Reading an antibody interface on the quinol monooxygenase YgiN

An arginine stands just before a proline in a surface loop of our target, the quinol monooxygenase YgiN from Solirubrobacter, placing a long charged side chain beside a rigid nonpolar ring. The binder is an antibody Fv, numbered sequentially along each chain. All structures and binding effects here are model predictions, and none is an experimental finding.

The target sequence is: MAYDPPVPESVLAITRIHGLAGRRDELRALMQATERAVAQEAGCRTYRFAAMLDDPDEYVHVQEWADEAAWVAHQRSTAFRDYQQALFDLLARPSDMEVHRGATRSRPEPSGLPDPRALD

The starting binder is: VH: QVQLKESGPGLVQPSQTLSLTCTVSGFSLTNLGINWVRQATGRGLEWMGGVWSEEYTSYNSALKSRLTITRDTSKSQVFLKMHSLQSEDTATYYCARFGPSDEKSKKSGHAWGQGTTVTVSS VL: DIQMTQSPASLSASLGETVTIECRASEDIFLMLAWYQQKPGKSPQLLIYNAEFLQTGVPSRFSGSGSGTQYSLKINSLQSEDVASYFCQHFFTAPHTFGGGTKLELK

Predicted complex (target, then binder):
Amino acid sequence: MAYDPPVPESVLAITRIHGLAGRRDELRALMQATERAVAQEAGCRTYRFAAMLDDPDEYVHVQEWADEAAWVAHQRSTAFRDYQQALFDLLARPSDMEVHRGATRSRPEPSGLPDPRALD
Amino acid sequence: QVQLKESGPGLVQPSQTLSLTCTVSGFSLTNLGINWVRQATGRGLEWMGGVWSEEYTSYNSALKSRLTITRDTSKSQVFLKMHSLQSEDTATYYCARFGPSDEKSKKSGHAWGQGTTVTVSS
Amino acid sequence: DIQMTQSPASLSASLGETVTIECRASEDIFLMLAWYQQKPGKSPQLLIYNAEFLQTGVPSRFSGSGSGTQYSLKINSLQSEDVASYFCQHFFTAPHTFGGGTKLELK
């Protein structure tokens, strides 16, 4: 009986980021540049920053990777290292991350209309 | 060059309050976190807590009830106050910054003070 | 809190030997790990950051590796100046706890 290898599991990481109010434009420019650079990395499914509605200096960072290996490669990448070093001086406090592995992903059709699936 | 220097009393009596100062030079405190770490003789390192920008402070839960870390950015100083000292609080106390380090971040890397030894003796 | 377990607690080795020190986290720390060297009476000195990158000025005989919950510091071709205590520390979530240390001695 042939052995079936395990299916690689995706990684979803959600990070809360608190920036300095006086450095907002600089932090947002860094975040945008990082989104563009990381989108080119193998296995990157989502890498997006969003500001909170009630605090323009609080952000949620959502990243999704095809598997653990892709995420580890990202953690070792020049893009991440450059982001991490620039970010350090722009934070009001340490960031808070949670990581989810093996989540099932579903993409329902929007609002009753057939839709070709769009990628993020 | 980033430099940190601890100062304070070398000898304190039990039940008294410890007050230590970390003087920072070579970078601005307003955007950077400073941590306190202690080491009893022949023992490991214990993270005590840290103060980041503004009013964000985080503490080791074992010390939180008697520990306060504050700062004065205009003087480039970070302070540690710890109440109700006991003999097991005898240690070398370090202030440190823990930042990402490489050649590009010459001002924001790891830095440790030389440490100040505090003896709690009756 | 994330606990860091370091092994061995002490280690004796000969000059020229290759030694490995292990560090295990109670949960994933995502490569957010540093290694320190501490000589008696001195403050810790950073050797390795982000699990595998050498701090400027650290000899290339030191290397770091690992991922997830398991990390290693390796010293190739042990020199007499490498006699020290070694500590790991994580930087994922506060508190940024340290391993218990490894005292390295010459035989």

At the outset, heavy-chain Trp52 and Tyr56 rest on that pair, target Arg93 and Pro94, while the third heavy-chain loop, CDR-H3, meets helical Arg81, Gln85 and Phe88. The light chain covers the target's helical Trp71, Gln75 and Arg76 and its strand residues Met97, Val99 and Arg101. Each design is compared with the template, meaning the best design so far.

After heavy-chain Phe98→Lys/Ser105→Asn, predicted binding remains comparable. The old CDR-H3 side chains only graze target Phe88 and Gln85, respectively, and their replacements make no lasting contact. Heavy-chain Asn31 picks up target Asp89, but little seems to be at stake at the edited positions. The template stays.

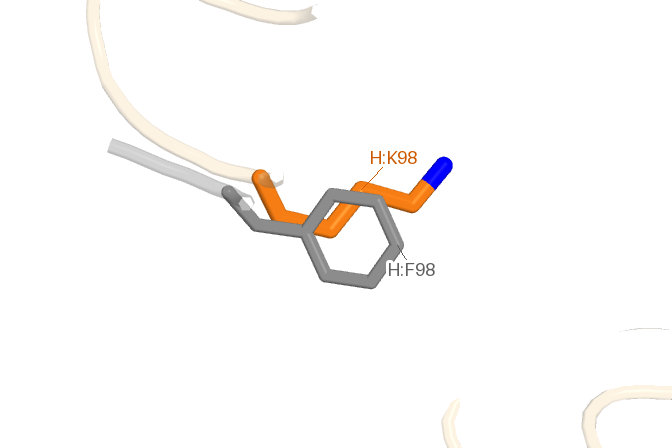
Heavy-chain Phe98→Lys, with no target residue near enough to draw; close-ups show the old side chain in gray, the new in orange and target residues in blue. The close-ups each come from a single predicted structure, whose polar contacts are dashed; the discussion ignores those that don't recur across predictions.

Under light-chain Glu52→Ala, the interface is predicted to become stronger. The CDR-L2 glutamate lies against target Arg76 and forms a salt bridge with it, whereas alanine hardly reaches it. Light-chain Phe53 now packs against Arg76, and light-chain Leu31 against target Val72. An exposed salt bridge often earns little, because both charges must shed water, and the new packing may be worth more. This design becomes the template.

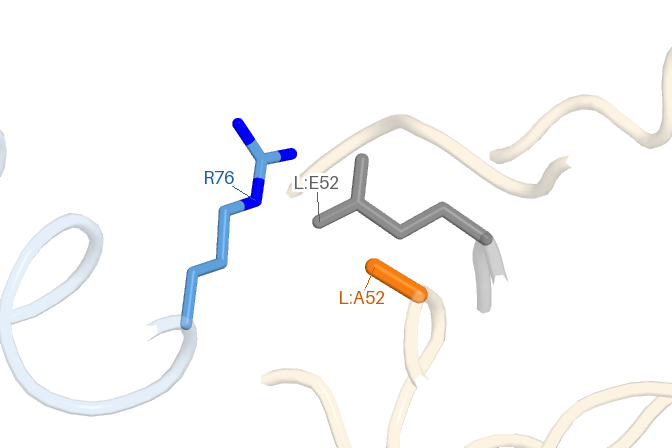
Light-chain Glu52→Ala beside target Arg76.

With heavy-chain Gly99→Leu, predicted affinity is compromised. Leucine turns a glancing contact with target Phe88 into real packing, but heavy-chain Arg97 loses Phe88, heavy-chain Pro100 loses target Gln85, and light-chain Phe30 loses target Met97. The added bulk probably displaces its neighbors, or CDR-H3 needs the backbone freedom of glycine. We keep the template.

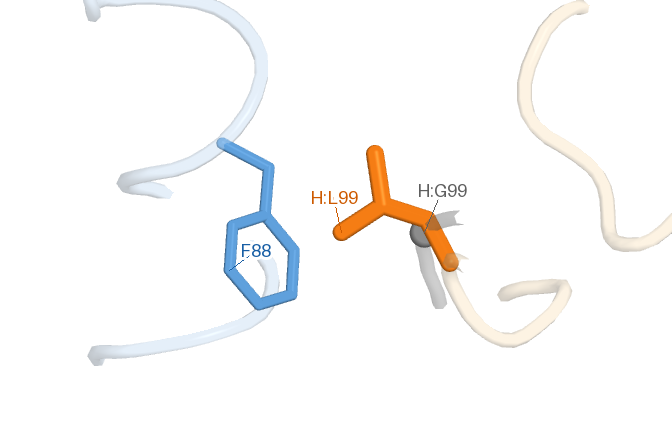
Heavy-chain Gly99→Leu beside target Phe88.

Owing to heavy-chain Trp52→Ile/light-chain Phe53→Gln, the modelled complex weakens sharply. In the template, the tryptophan covers target Arg93 and Pro94, and the phenylalanine lies against target Arg76 and Arg81. Flat rings suit arginine, whose charged end can stack on them, and both rings go at once. The variant has no reliable placement on the target, so we cannot read new contacts or divide the blame. Both edits are dropped.

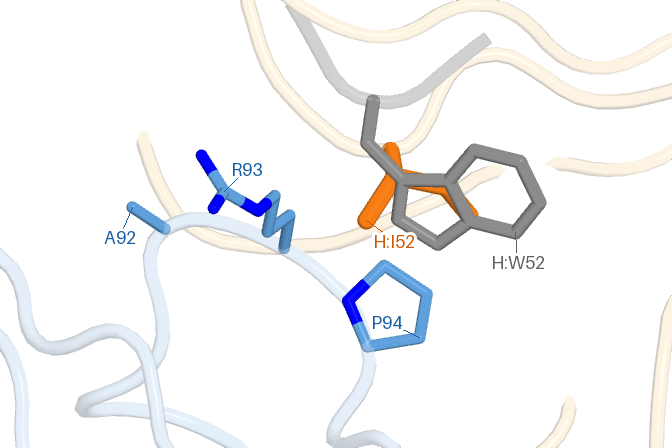
Heavy-chain Trp52→Ile with target Ala92, Arg93 and Pro94.

The complex bearing heavy-chain Ser53→Pro/light-chain Phe30→Tyr is predicted to be tighter than with the template. The serine has no steady partner in the template, while proline nestles against target Leu20 and Ala92 and may stiffen CDR-H2. Tyrosine keeps the phenylalanine's packing on target Trp71, Met97 and Val99 and its backbone hydrogen bond to Gln75, and trades packing on Arg101 for a hydrogen bond. Either edit could explain the gain, and both enter the template.

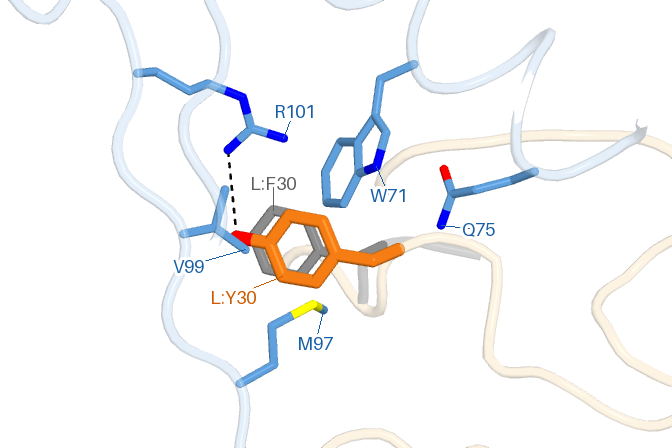
Light-chain Phe30→Tyr among target Trp71, Gln75, Met97, Val99 and Arg101.

Basically, heavy-chain Glu55→Gly/Asp102→Ser leaves predicted binding about where it is. Position 55 has no steady contact either way, and serine only brushes the target Gln85 that aspartate packs against. Nearby, heavy-chain Arg97 gains a salt bridge and Ser108 a hydrogen bond to target Asp89, while heavy-chain Leu32 leaves target Phe88 and Asp89. These exchanges may cancel, and the template is unchanged.

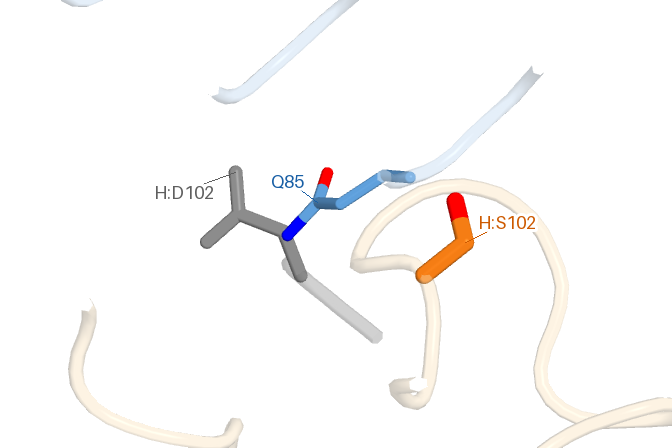
Heavy-chain Asp102→Ser near target Gln85, with the old binder laid onto the new pose.

After heavy-chain Tyr56→Phe/light-chain Leu31→Pro, predicted binding deteriorates greatly. Phenylalanine still covers target Arg93 and Pro94. Proline, however, retains none of the leucine's packing on target Val72, Gln75 and Arg76, and light-chain Gly66 loses its backbone hydrogen bond to Arg76. The contacts point toward the proline, which may distort CDR-L1, although a role for the missing tyrosine hydroxyl is not excluded. Neither edit is kept.

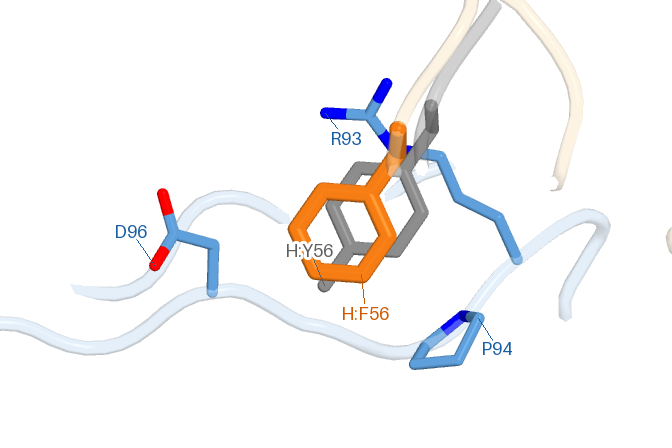
Heavy-chain Tyr56→Phe with target Arg93, Pro94 and Asp96, the old binder laid onto the new pose.

Under heavy-chain Trp52→Glu/Ser105→Thr, the interface is expected to become much weaker. Glutamate might seem a natural partner for target Arg93, yet it holds neither that residue nor Pro94. The binder shifts, pulling heavy-chain Pro53 off target Leu20 and heavy-chain Tyr56 off Arg93. Since position 105 makes no steady contact before or after, the lost tryptophan ring is the likelier cause. The template stands.

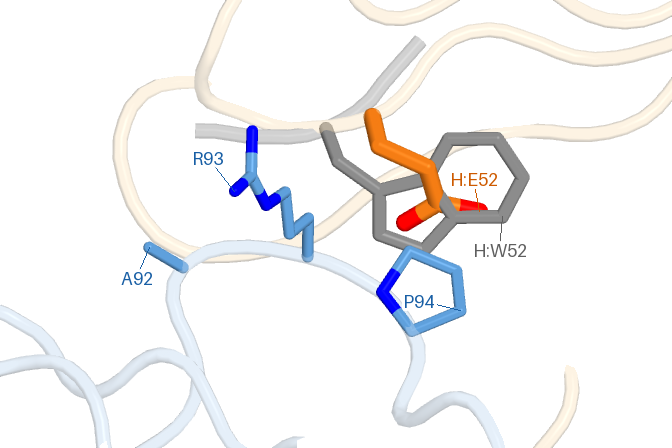
Heavy-chain Trp52→Glu with target Ala92, Arg93 and Pro94.

With heavy-chain Pro100→Lys, predicted affinity is severely compromised. Lysine keeps the proline's contacts with target Gln85 and Phe88 and even reaches Asp89. But the next two heavy-chain residues let go of Gln85, Ser101 losing a backbone hydrogen bond and Asp102 its packing. Proline restricts the backbone, so its value may lie in shaping CDR-H3 against the helix. It stays in the template.

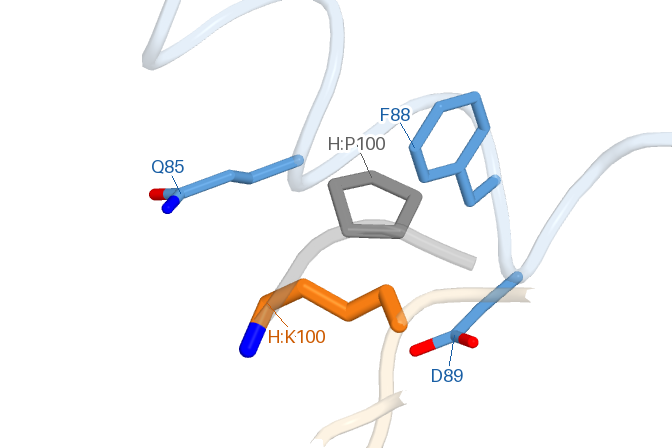
Heavy-chain Pro100→Lys with target Gln85, Phe88 and Asp89, the old binder laid onto the new pose.

Owing to heavy-chain Tyr56→Asp, the computed complex weakens drastically. Aspartate does form a salt bridge with target Arg93, but the ring's packing on Arg93 and Pro94 disappears and the binder adopts a different pose. This single edit suggests that a matching charge cannot replace a broad aromatic surface here. We retain the tyrosine.

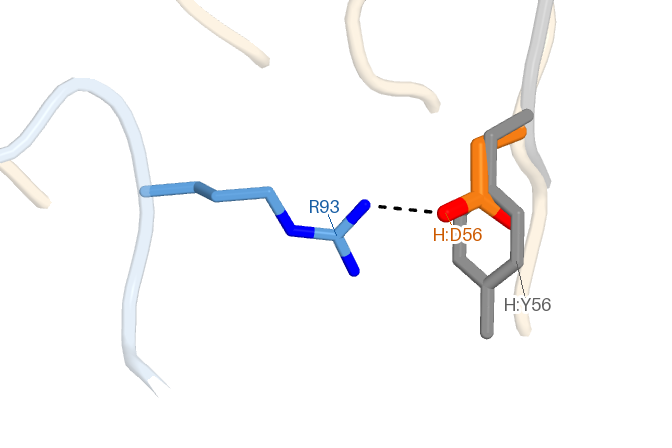
Heavy-chain Tyr56→Asp with target Arg93, the old binder laid onto the new pose.

The complex bearing heavy-chain Asn31→Ser/Trp52→Tyr is likely looser than with the template. Asparagine packs on target Leu20, whereas the shorter serine just skims Leu20 and Leu91. Tyrosine preserves the contacts with target Arg93 and Pro94, though heavy-chain Tyr56 slips off Pro94. The predicted loss is milder than in the designs with isoleucine or glutamate at position 52, consistent with a preference for a ring, but each carries a different second edit. The template remains.

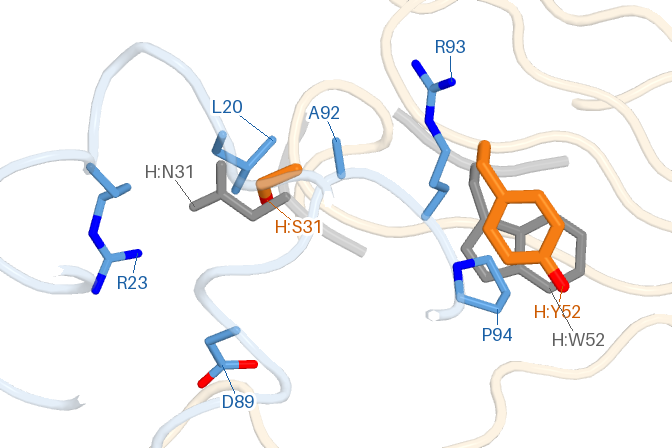
Heavy-chain Asn31→Ser/Trp52→Tyr with target residues including Leu20, Arg93 and Pro94.

Basically, heavy-chain Lys107→Tyr/Gly109→Tyr pushes predicted binding far downward. The lysine forms a salt bridge with target Asp89 and a hydrogen bond to the backbone of Ala86. Its replacement packs on target Gln84 and Phe88 instead, while the tyrosine at 109 finds no stable partner where glycine grazes Phe88. The pose shifts, and heavy-chain Tyr56 and Pro100 lose target Pro94 and Gln85, respectively. Crowding or the lost polar bonds could be responsible, and both edits are discarded.

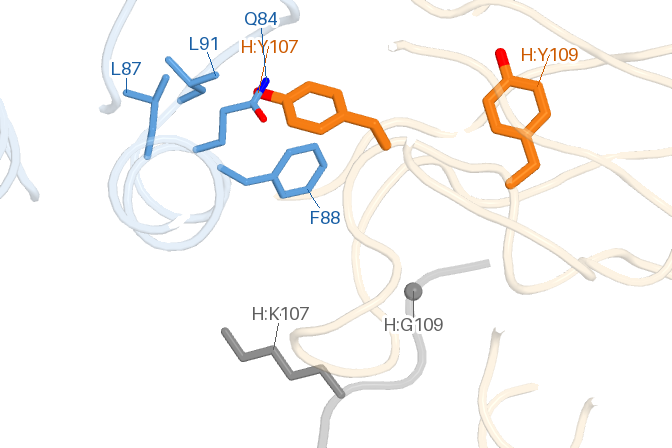
Heavy-chain Lys107→Tyr/Gly109→Tyr with target Gln84, Leu87, Phe88 and Leu91, the old binder laid onto the new pose.

After heavy-chain Pro53→Phe/light-chain Asn50→Leu, modelled binding deteriorates. Phenylalanine keeps the proline's packing on target Leu20 and Ala92 and adds a hydrogen bond between its backbone and that of Ala92. Leucine packs on target Phe80 and Gln84, which asparagine scarcely meets. Both positions look better connected, and although heavy-chain Leu32 and Asp102 lose contacts, the cause of the decline is unclear. The template stays.

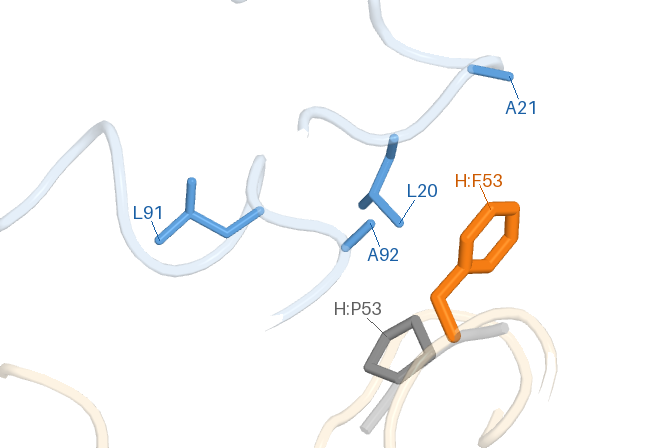
Heavy-chain Pro53→Phe with target Leu20, Ala21, Leu91 and Ala92.

Under heavy-chain Asn31→Arg/Tyr56→Lys, the predicted interface becomes far weaker. The template's asparagine rests on target Leu20 and its tyrosine on Arg93 and Pro94, but the variant cannot be placed with confidence. Removing the ring fits the aspartate result, and new positive charges near target Arg23 and Arg93 may add repulsion. Neither edit is carried forward.

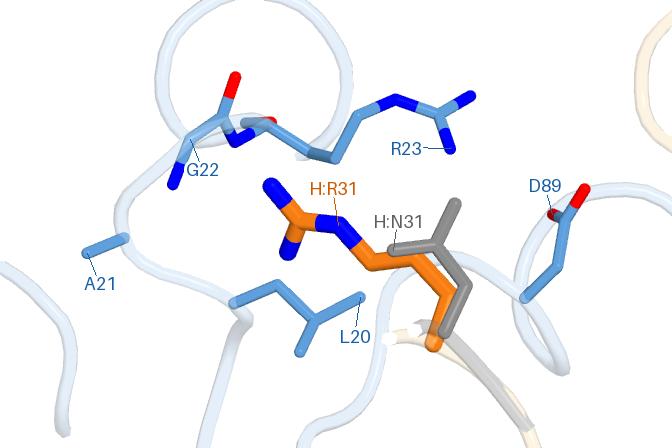
Heavy-chain Asn31→Arg near target Leu20, Arg23 and Asp89, the variant laid onto the earlier design's pose.

With heavy-chain Pro100→Tyr/light-chain Leu31→Val, expected affinity is heavily compromised. Tyrosine packs on target Gln84 and Gln85 but gives up the proline's hold on Phe88. The shorter valine keeps target Gln75 and loses Val72 and Arg76. Both changes echo earlier losses at these positions, so either may contribute. We keep the template.

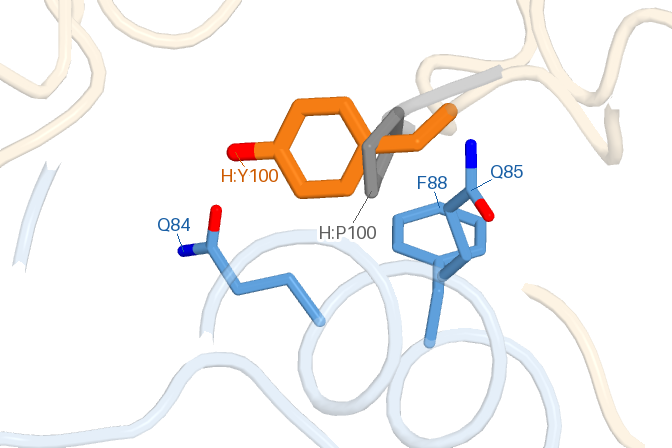
Heavy-chain Pro100→Tyr with target Gln84, Gln85 and Phe88.

Owing to heavy-chain Ser58→Glu/Asp102→Ser, the complex is predicted to strengthen. Position 58 goes from no steady contact to a faint one with target Pro94, and position 102 releases target Gln85. Heavy-chain Arg97 and Ser108 again bond to target Asp89 as Leu32 withdraws. The same rearrangement brings no gain when Asp102→Ser accompanies Glu55→Gly, so the partner edit seems to matter. Perhaps added negative charge suits the neighborhood of target Arg93, but the contacts do not settle this. Both edits join the template.

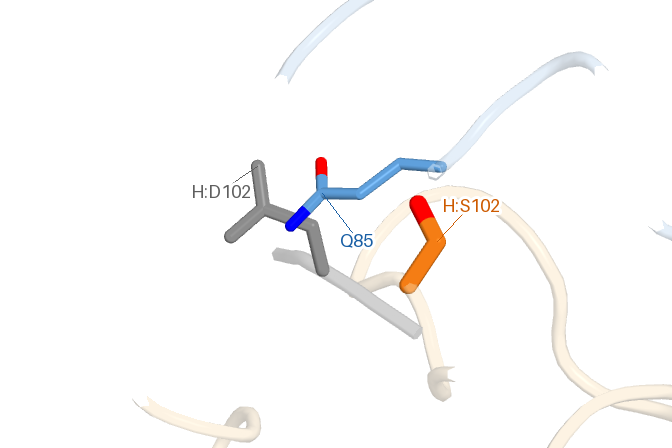
Heavy-chain Asp102→Ser near target Gln85, with the old binder laid onto the new pose.

This design is the best overall, with a confidently modelled interface and predicted binding far better than at the start. It carries heavy-chain Ser53→Pro/Ser58→Glu/Asp102→Ser and light-chain Phe30→Tyr/Glu52→Ala.

Its sequence is: VH: QVQLKESGPGLVQPSQTLSLTCTVSGFSLTNLGINWVRQATGRGLEWMGGVWPEEYTEYNSALKSRLTITRDTSKSQVFLKMHSLQSEDTATYYCARFGPSSEKSKKSGHAWGQGTTVTVSS VL: DIQMTQSPASLSASLGETVTIECRASEDIYLMLAWYQQKPGKSPQLLIYNAAFLQTGVPSRFSGSGSGTQYSLKINSLQSEDVASYFCQHFFTAPHTFGGGTKLELK

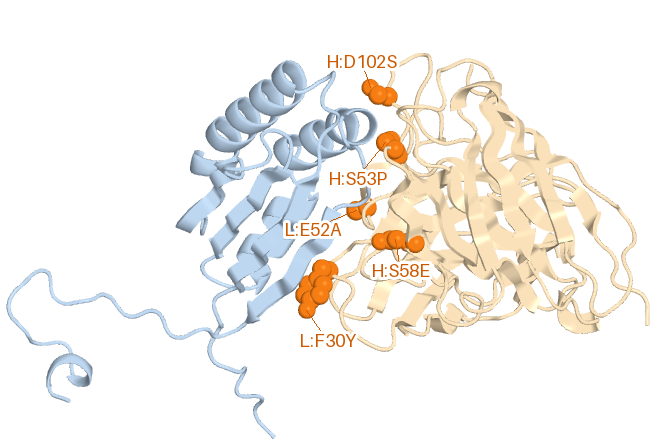
The whole final complex, with the target pale blue, the binder pale orange and side chains that differ from the start as orange spheres.

For this target, the predictions favor aromatic cover over Arg93 and Pro94, supplied by heavy-chain Trp52 and Tyr56, with heavy-chain Glu54 providing a salt bridge alongside. Beside target Leu20 they favor heavy-chain Asn31 and a compact Pro53. Against the helix bearing Gln85, Phe88 and Asp89, they favor heavy-chain Gly99 and Pro100, with polar partners for Asp89 such as heavy-chain Arg97 and Ser108.

On the light chain, the favored arrangement is a ring at position 30 over target Trp71, Met97 and Val99, leucine at 31 against Val72 and Gln75, a small residue at 52, and Phe53 across Arg76, Phe80 and Arg81. Several of these preferences rest on paired edits and remain tentative. The predictions argue against swapping the CDR-H2 rings for charges, shortening light-chain Leu31, or adding bulk at heavy-chain positions 99, 100, 107 and 109, even when the new side chain gains a contact of its own.